The target is a nuclear transport factor 2 family protein from Bacteroidota, shown here in a sequence that may cover only one of its domains. Everything below, structures and outcomes alike, was computed by a model scoring the interface; nothing was measured in a laboratory.

Target sequence: MQFKSTFLLLVLCLLFTNCKEQSNTQPEIKEDQVHGRLEVSNHNSEKNDLYYLLKEKDSLMFELSYNQLNTSILEELATDDIEFYHDQGGATYTKQDFIHGMKGLGNLSYKARRELVKGSTEVFPMYKNGEIYAAILKGEHAFYAKEPNEKPEYLTSTAKYTTLWILVNGEWKMSRIYSYDHQAPNN

The starting design was a 64-residue minibinder.

Starting design: SEEDREKLEQAAREAMRRAREKGVDDPNAFAFLRPALFEFAAFRLGYNVSDEEIRALVRRVMER

In silico complex, binder last:
């Protein structure tokens, strides 16, 4: 492991570097390009379908493994060589190391919870020879803590994340996860 | 290990310094550092530190 002077979450710059990359470009479709228009329409339908599928898988994975401390779903949803990158200059390699880290959350005296920031999620299919082989899921997520007392849970951080999903024998699996641009509460 | 604990302590000191430079008050710094250092230890060092150890470390770092 090579981790120099950069740290996860709290070492992150509290400055907002908002590089919003939004594609506003739509291909202009002419009536004499009916075949091309149908292909674009099919890709948009695939993108929309994939958005809901992967957003649900991402949410289910974090709900079970992170929020409920049941990591068994990661055996199914992660590749054996999954890599998890934090913006502090390091990575966890292999499914075993990733699951080990997730299980460690059970040692906290408070309940940790992760959720996607509403409206922030985007999914982009990736094609090879006209067939989907992967997809990028990106967005923002927030983390909360609930102490074992009567006080409500509180925000501990927000971050950007990106996940590479790949299609393996007809099943979608996470191959790379990036969690970055972590910000302290009280922006 | 002793080496892992030293790395964690260095991480905590640098994180606290940066938080104060950006004007994060101590209650929010505590809320932020505690889970962050735990995740750093677990995911980066492969070291599942106890919550008691993390809380003690953060308090030590905040009392400068």
């Amino acid at each position: 492991m090579q981790f120099k002077s950069t740290f996860l979450l709290l070492v992150l710059c509290l400055l907002f570097t908002n590089c919003k990359e939004q594609s506003n470009t739509q291909p202009e479709i002419k009536e004499d390009q009916v075949h091309g228009r149908l292909e674009v329409s099919n890709h948009n339908s695939e993108k929309n379908d994939l958005y809901y599928l992967l957003k649900e898988k991402d949410s289910l994975m974090f709900e079970l493994s992170y929020n409920q401390l049941n990591t068994s779903i990661l055996e199914e949803l992660a590749t054996d060589d999954i890599e998890f990158y934090h913006d502090q200059g390091g990575a966890t390699y292999t499914k075993q190391d990733f699951i080990h880290g997730m299980k460690g959350l059970g040692n906290l005296s408070y309940k940790a919870r992760r959720e996607l920031v509403k409206g922030s999620t985007e999914v982009f299919p990736m094609y090879k020879n006209g067939e989907i082989y992967a997809a990028i899921l990106k967005g923002e997520h927030a983390f909360y803590a609930k102490e074992p007392n009567e006080k409500p849970e509180y925000l501990t951080s927000t971050a950007k994340y990106t996940t590479l999903w790949i299609l393996v024998n007809g099943e979608w699996k996470m191959s790379r996860i990036y969690s970055y641009d972590h910000q302290a509460p009280n922006n | 290990s002793e080496e892992d604990r030293e790395k964690l302590e260095q991480a905590a000191r640098e994180a606290m310094r940066r938080a104060r430079e950006k004007g994060v008050d101590d209650p929010n710094a505590f809320a932020f550092l505690r889970p962050a250092l735990f995740e750093f230890a677990a995911f980066r060092l492969g070291y599942n530190v106890s919550d008691e150890e993390i809380r003690a470390l953060v308090r030590r770092v905040m009392e400068r």

It was modelled with its second helix carrying most of the interface. Near the middle of that helix, binder Phe43 sat among target Phe84, Thr92, Phe98, Gly101 and Met102, a largely nonpolar patch. One stretch along, Phe38 lay against Gly104, Leu105, Asn107 and Leu108. Arg34 formed a salt bridge with target Glu147 and a hydrogen bond to Ser109, while Phe32 rested on Ser157, Gln183 and Ala184 and Ala31 on Tyr154. Arg44 lay over Gly90 in a glycine-rich loop. Outside this helix, Val24 touched Ala184 from a binder loop, and Asp51 in the third helix bonded to Ser109.

## Design 1: Phe40→Leu

Phe40→Leu was predicted to yield a binder that gripped the target more firmly than the starting design, and it became the incumbent. Phe40, in helix 2, had made no steady contact with the target. Leu40 settled against target Gly89. A plausible reason is that the smaller nonpolar side chain suited the space beside this glycine better than the bulky ring did.

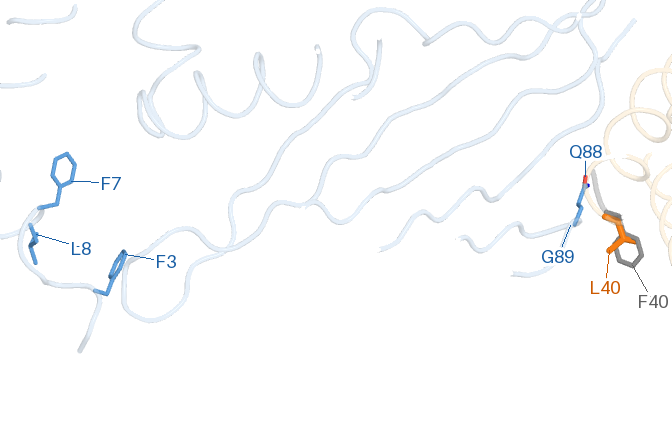
Close-up of Phe40→Leu, with the old side chain in gray, the new one in orange and target residues including Phe3, Phe7, Gln88 and Gly89 in blue. The close-ups each come from a single predicted structure, whose polar contacts are dashed; a bond that most other predictions lack is treated as absent in the text.

## Design 2: Lys22→Arg/Phe43→Trp

Lys22→Arg/Phe43→Trp was computed to render the binder far less sticky toward the target than the incumbent, which was kept. In the incumbent, Lys22 at the end of helix 1 made only slight contact with target Gln183. Phe43 was much more deeply involved, touching Phe84, Thr92, Phe98, Gly101, Met102 and Leu105. The model could not place the new complex with confidence, so no replacement contacts could be read. Trp is larger than Phe and may have been too big for the patch, but this pair alone could not separate the two mutations.

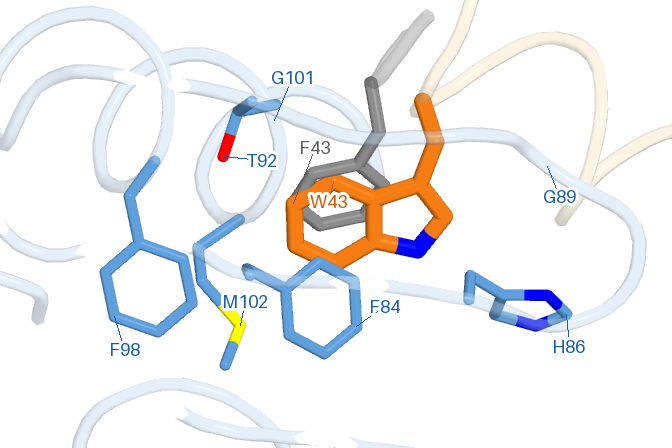
Close-up of Phe43→Trp beside target residues Phe84, Thr92, Phe98, Gly101 and Met102.

## Design 3: Phe43→Trp/Arg44→Ala

The Phe43→Trp/Arg44→Ala variant showed reduced predicted binding compared with the incumbent, which stayed in place. The drop was plain rather than large. Phe43 again gave up its place among the target's nonpolar residues, and Arg44 its contact with Gly90 in the neighboring loop. The modelled pose was too uncertain to show what Trp43 or Ala44 touched instead. The contacts therefore did not explain why this pair fared less badly than the previous one.

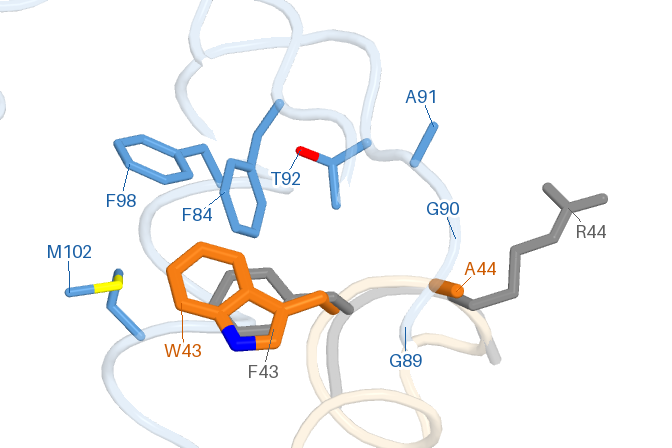
Close-up of Phe43→Trp/Arg44→Ala, laid onto the earlier design's pose, near target residues Phe84, Gly89, Gly90, Phe98 and Met102.

## Design 4: Ala31→Gly

Ala31→Gly was expected to weaken the complex with the target severely, and the incumbent was retained. Ala31, in helix 2, had rested against target Tyr154. Glycine has no side chain with which to make that contact, and no reliable arrangement emerged for the variant. Losing one methyl group probably contributed, although so small a contact does not obviously account for so large a predicted loss.

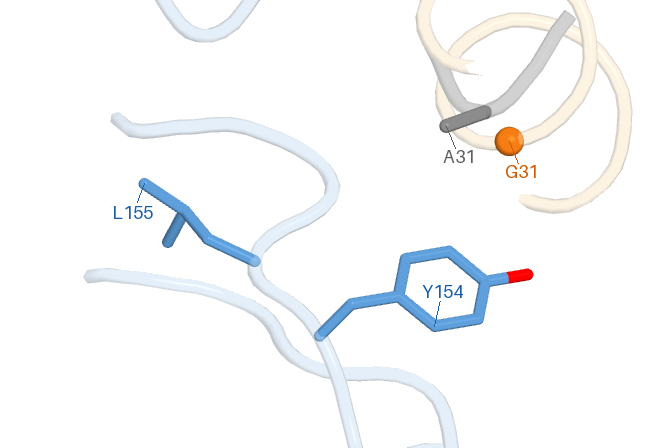
Close-up of Ala31→Gly beside target residues Tyr154 and Leu155.

## Design 5: Arg34→Phe/Phe38→Leu/Leu40→Ser

Arg34→Phe/Phe38→Leu/Leu40→Ser was predicted to yield a binder that gripped the target far less firmly than the incumbent, which was kept. Three helix 2 contacts were at stake. Arg34 had bonded to target Ser109, lain against Tyr110 and paired with Glu147; Phe38 had touched Asn107 and Leu108; Leu40 had touched Gly89. None could be traced confidently in the variant. Phe cannot form a salt bridge with Glu147, which may be part of the reason, but the three mutations were not separated.

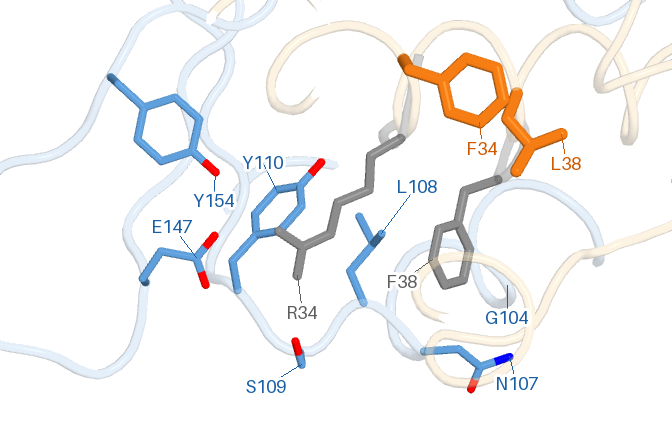
Close-up of Arg34→Phe/Phe38→Leu, laid onto the earlier design's pose, near target residues Asn107, Leu108, Ser109, Tyr110 and Glu147.

## Design 6: Phe43→Trp

Phe43→Trp, now made alone, was computed to render the binder far less sticky toward the target than the incumbent, which did not change. This isolated the mutation seen in two earlier designs. Phe43 had touched Phe84, Thr92, Phe98, Gly101, Met102 and Leu105 on the target, and the model offered no dependable pose with Trp there. Both residues are aromatic, so the likeliest difference is size: the patch appeared to have little room for a larger ring system.

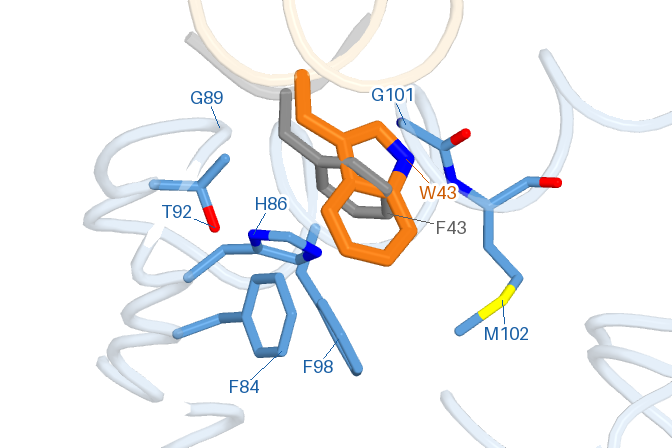
Close-up of Phe43→Trp as a single mutation, beside target residues Phe84, Thr92, Phe98, Gly101 and Met102.

## Design 7: Arg44→Glu

The Arg44→Glu variant showed improved predicted binding to the target and became the incumbent. Arg44 had only lain against target Gly90. Glu44 kept that contact and added two hydrogen bonds: its side chain bonded to the backbone of Ala91, and its own backbone bonded to the backbone of Gly89. The shorter, acidic side chain probably suited this loop, where exposed backbone offers polar partners, better than the long basic one.

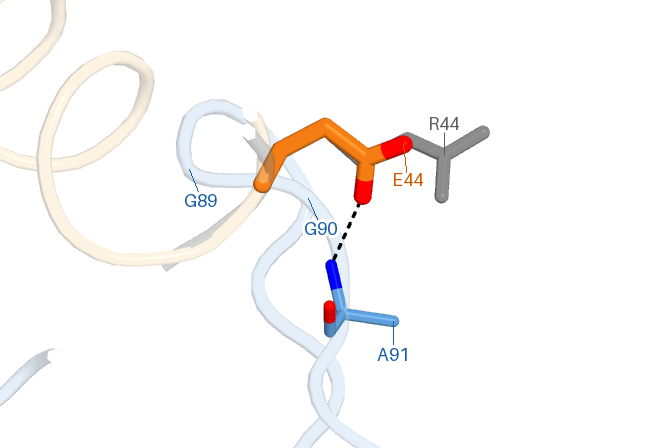
Close-up of Arg44→Glu beside target residues Gly89, Gly90 and Ala91.

## Design 8: Arg18→Lys/Val24→Ala/Glu39→Ile

Arg18→Lys/Val24→Ala/Glu39→Ile was expected to strengthen the complex with the target, and all three mutations were carried forward in the new incumbent. Arg18, in helix 1, had no steady contact, whereas the Lys18 side chain bonded to the backbone of target His182. Ala24 touched Ala184 and Pro185 only lightly. Ile39 gave up Glu39's hydrogen bond to His86 but still lay against that residue. A few contacts elsewhere faded, including Glu44 with Gly90. The new Lys18 bond may have helped, but the gain cannot be assigned to any one mutation.

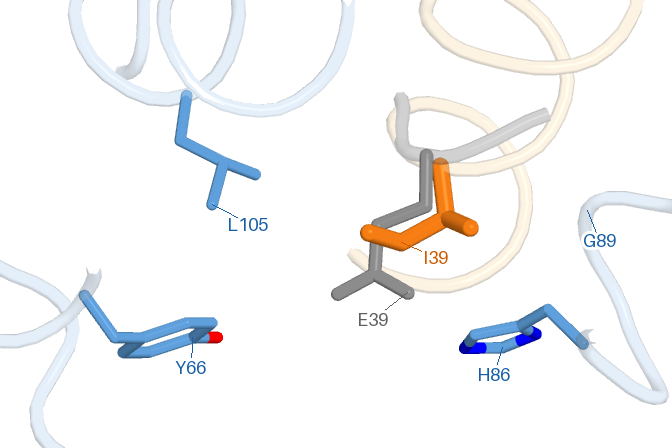
Close-up of Glu39→Ile near target residues Tyr66, His86, Gly89 and Leu105.

## Design 9: Phe43→Tyr/Asn48→Gln

Phe43→Tyr/Asn48→Gln was predicted to yield a binder that gripped the target far less firmly than the incumbent, which was kept. Phe43 had been in contact with target Phe84, Phe98, Gly101 and Met102, and Asn48, in a loop, had bonded to Asn107. Neither replacement could be placed reliably. Tyr is close to Phe in shape but adds a polar hydroxyl, which may be unwelcome in a mostly nonpolar patch. The change at Asn48 could also have contributed.

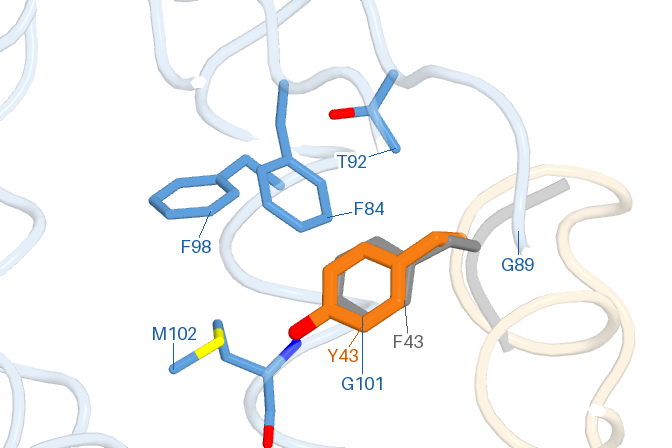
Close-up of Phe43→Tyr beside target residues Phe84, Thr92, Phe98, Gly101 and Met102.

## Design 10: Phe32→Ala/Phe38→Leu

Phe32→Ala/Phe38→Leu was computed to render the binder far less sticky toward the target than the incumbent, which remained. Phe32 had covered target Ser157, His182, Gln183 and Ala184, and Phe38 had covered Gly104, Leu105, Asn107 and Leu108. The variant had no trustworthy pose. Both mutations removed an aromatic ring, and Ala32 in particular would leave much less surface to meet the target, but their shares of the loss are unknown.

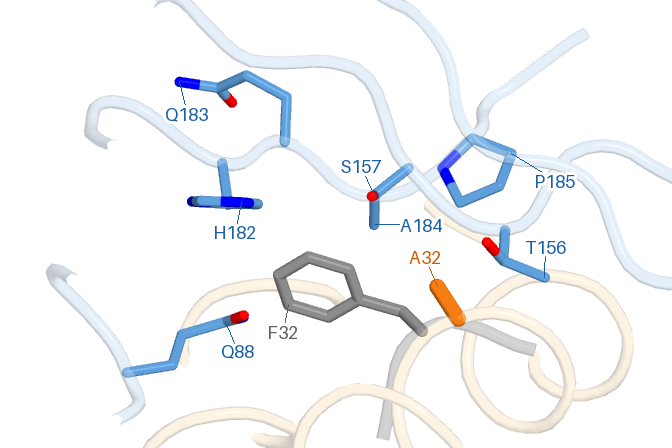
Close-up of Phe32→Ala, laid onto the earlier design's pose, near target residues Ser157, His182, Gln183 and Ala184.

## Design 11: Lys18→Leu/Ala31→Met/Phe32→Leu

The Lys18→Leu/Ala31→Met/Phe32→Leu variant showed greatly reduced predicted binding to the target, and the incumbent was kept. Lys18 had bonded through its side chain to the backbone of target His182, Ala31 had touched Tyr154 and Thr156, and Phe32 had covered Ser157, His182, Gln183 and Ala184. No new contacts could be assigned. Leu18 cannot make a side-chain hydrogen bond, which is one possible cause among three changes.

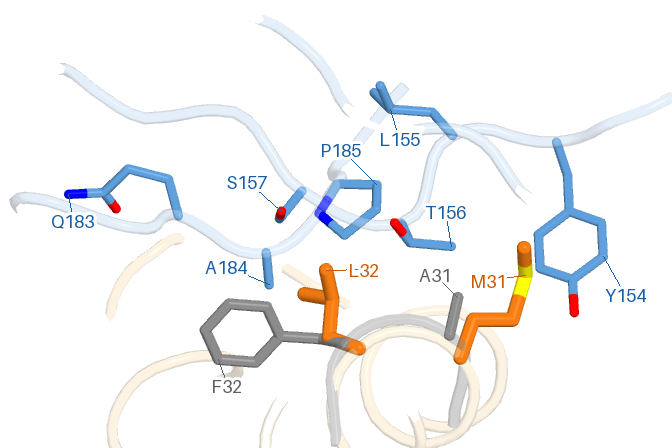
Close-up of Ala31→Met/Phe32→Leu, laid onto the earlier design's pose, near target residues Tyr154, Thr156, Ser157, Gln183 and Ala184.

## Design 12: Phe32→Tyr/Phe38→Leu

Phe32→Tyr/Phe38→Leu was expected to weaken the complex with the target severely, and the incumbent stood. The same two aromatic contacts were involved as in design 10: Phe32 against Ser157, His182, Gln183 and Ala184, and Phe38 against Gly104, Leu105, Asn107 and Leu108. Here position 32 kept a ring, yet the model still found no settled arrangement. The loss of the ring at position 38 may have mattered, but the pair does not show which mutation did the damage.

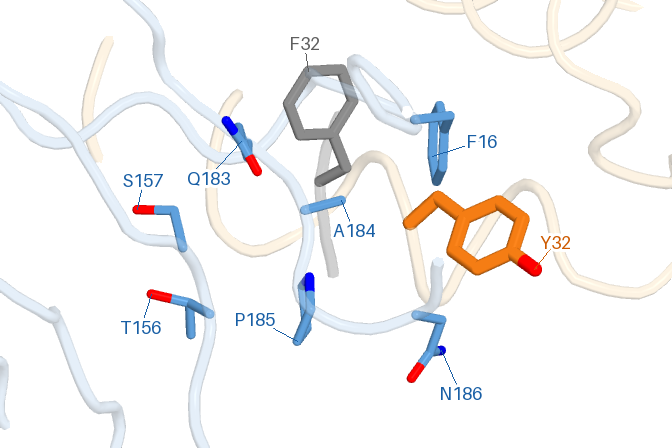
Close-up of Phe32→Tyr near target residues Thr156, Ser157, Gln183, Ala184 and Asn186.

## Design 13: Leu33→Ile/Phe38→Tyr

Leu33→Ile/Phe38→Tyr was predicted to yield a binder that gripped the target more firmly than the incumbent, and it took over that role. Position 33 had no steady target contact before or after. Tyr38 kept Leu108 and gained Tyr110, while giving up Gly104, Leu105 and Asn107. Nearby, Ala42 picked up Gly104 and Phe43 regained Leu105; Lys18 formed a salt bridge with Asp87, but Arg34 lost its bond to Ser109. Tyr keeps the aromatic ring and adds a polar group, which may suit this mixed surface, though the mutations were not tested apart.

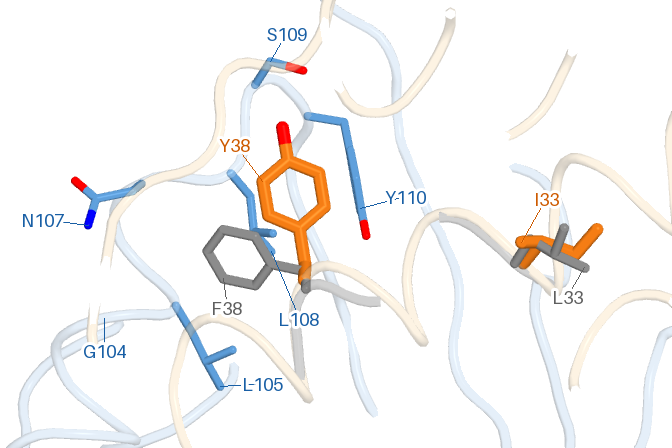
Close-up of Leu33→Ile/Phe38→Tyr near target residues Gly104, Leu105, Asn107, Leu108 and Tyr110.

## Design 14: Ala36→Leu/Phe43→Asn

Ala36→Leu/Phe43→Asn was computed to render the binder far less sticky toward the target than the incumbent, which was kept. Leu36 still touched target Gln88, as Ala36 had. Asn43, by contrast, lost Phe84, Phe98, Gly101, Met102 and Leu105 and made only a faint contact with Gly89. Contacts from Pro35 to Thr156 and from Ala42 to Gly104 also disappeared. A small polar side chain is a poor substitute for a ring among nonpolar residues, so Asn43 is the likelier cause, though not a proven one.

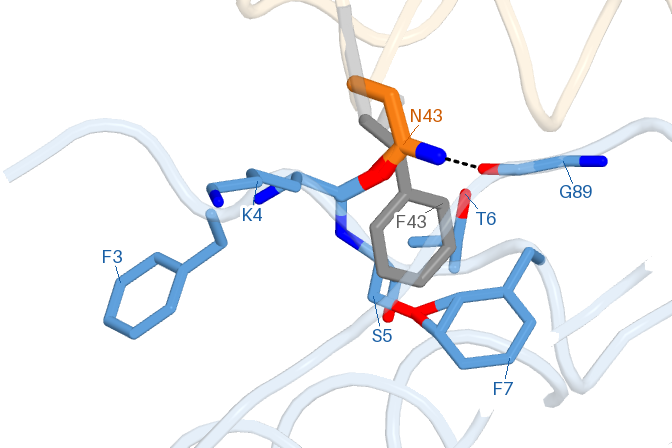
Close-up of Phe43→Asn, with the old binder laid onto the new pose, near target residues Phe3, Lys4, Phe7 and Gly89.

## Design 15: Lys18→Met/Arg34→Met

The Lys18→Met/Arg34→Met variant showed reduced predicted binding to the target, and the incumbent was retained. Lys18 had paired with Asp87 and bonded to the backbone of His182; Met18 only grazed Gln88 and His182. Arg34 had paired with Glu147, bonded to Tyr154 and lain against Tyr110, of which Met34 kept a faint touch on Tyr110. Arg55 gained a bond to Ser109, while Asp25 lost one to Asn187. Met carries no charge, so both salt bridges vanished, which probably explains much of the decline.

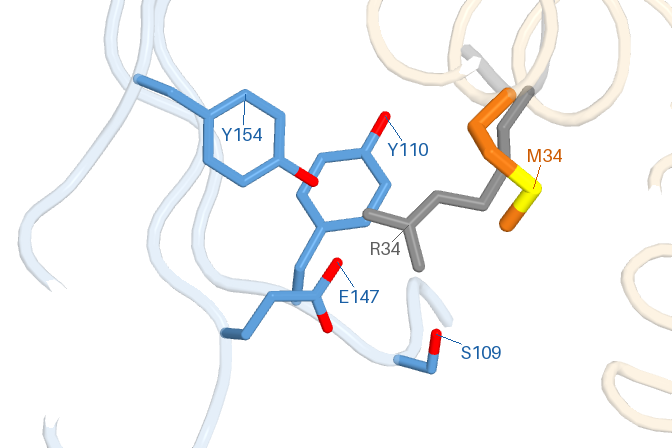
Close-up of Arg34→Met near target residues Ser109, Tyr110, Glu147 and Tyr154.

## Design 16: Lys22→Arg/Ala42→Ile

Lys22→Arg/Ala42→Ile was expected to strengthen the complex with the target, and it became the incumbent. Lys22 had already touched Ala184 and Asn186, with a hydrogen bond from its backbone to Asn186. Arg22 kept all of this, reached Gln183 and added a side-chain bond to the backbone of Ala184. Ile42 extended Ala42's contact with Gly104 to Gly101 and Leu105. Arg34 regained its bond to Ser109, while Phe43 lost Phe98 and Leu105. The larger side chains probably helped by covering more of the target, but their contributions remain unseparated.

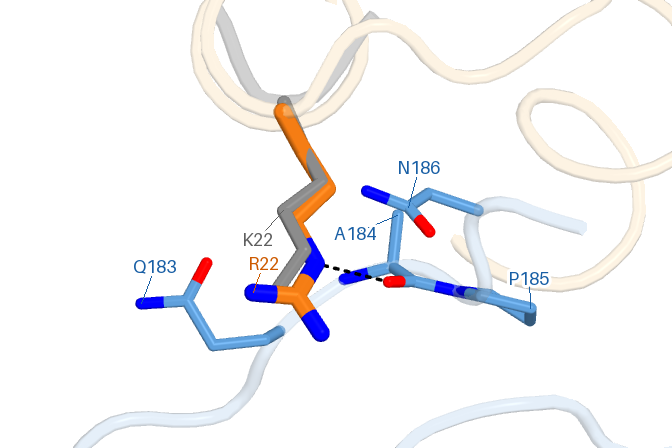
Close-up of Lys22→Arg near target residues Gln183, Ala184, Pro185 and Asn186.

## Design 17: Ala36→Gly

Ala36→Gly was predicted to yield a binder that gripped the target about as firmly as the incumbent, which was left unchanged. Ala36 had touched target Gln88, and Gly36 kept only a trace of that contact. The methyl group lost here seems to have contributed little.

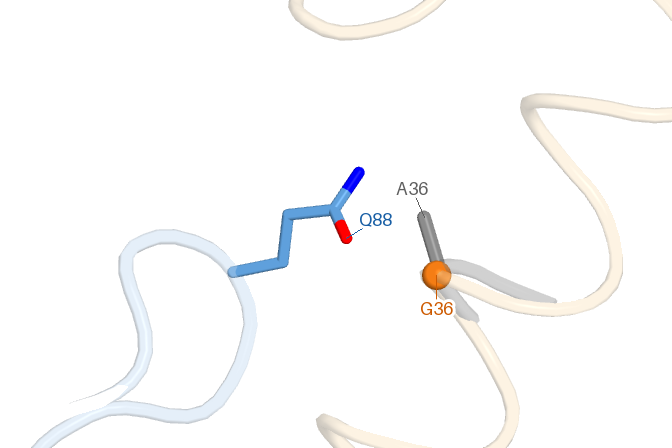
Close-up of Ala36→Gly beside target residue Gln88.

## The final design

The best design overall was design 16, predicted to bind far better than the starting design. It differs from the start by Arg18→Lys, Lys22→Arg, Val24→Ala, Leu33→Ile, Phe38→Tyr, Glu39→Ile, Phe40→Leu, Ala42→Ile and Arg44→Glu.

Final design: SEEDREKLEQAAREAMRKARERGADDPNAFAFIRPALYILAIFELGYNVSDEEIRALVRRVMER

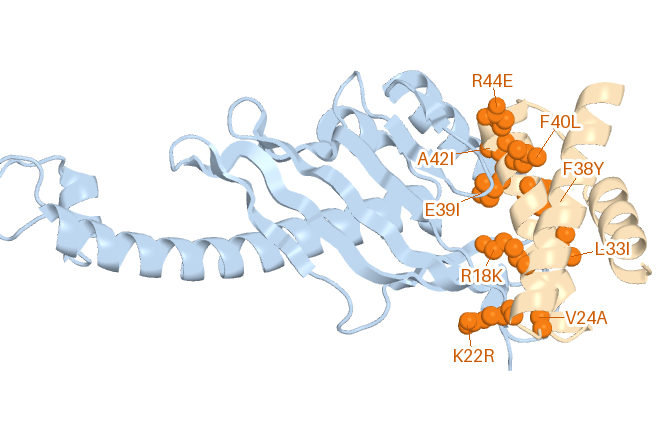
The whole final complex, with the target in pale blue, the binder in pale orange and the side chains that differ from the start as orange spheres.

## What this target wants from a binder

The predictions favor a second helix that presents different chemistry to different parts of the target. Position 43 calls for Phe against target Phe84, Gly101 and Met102. Trp alone was predicted to be far worse, and Tyr and Asn fared no better in combinations. Position 42 beside it appears to welcome a branched nonpolar residue, since Ile reached Gly101, Gly104 and Leu105, although it arrived together with Arg22.

Position 38 seems to want an aromatic residue. Tyr was accepted alongside Ile33, and in the final design it also bonds to Ser109; Leu appeared only in combinations that lost. Phe32 is best kept against Ser157, His182, Gln183 and Ala184, as Ala, Leu and Tyr all fell short, though never tested alone. Ala31 should not be reduced to Gly, whereas at position 36 Ala and Gly were predicted to be equivalent.

Charge matters at the edges. Arg34 answers Glu147, and Lys18 answers Asp87 and the backbone of His182; replacing both with Met was predicted to weaken binding. Arg22 suits the segment from Gln183 to Asn186. Near the glycine-rich loop, single mutations favored Leu40 over Phe and Glu44 over Arg, although Glu44's early contacts are not among the confident ones in the final design.

What to avoid, then, is a larger or more polar residue at position 43, uncharged replacements for Arg34 and Lys18, and the loss of the ring at position 38. The evidence is firmest where a mutation was tested alone, at positions 31, 36, 40, 43 and 44, and more tentative elsewhere.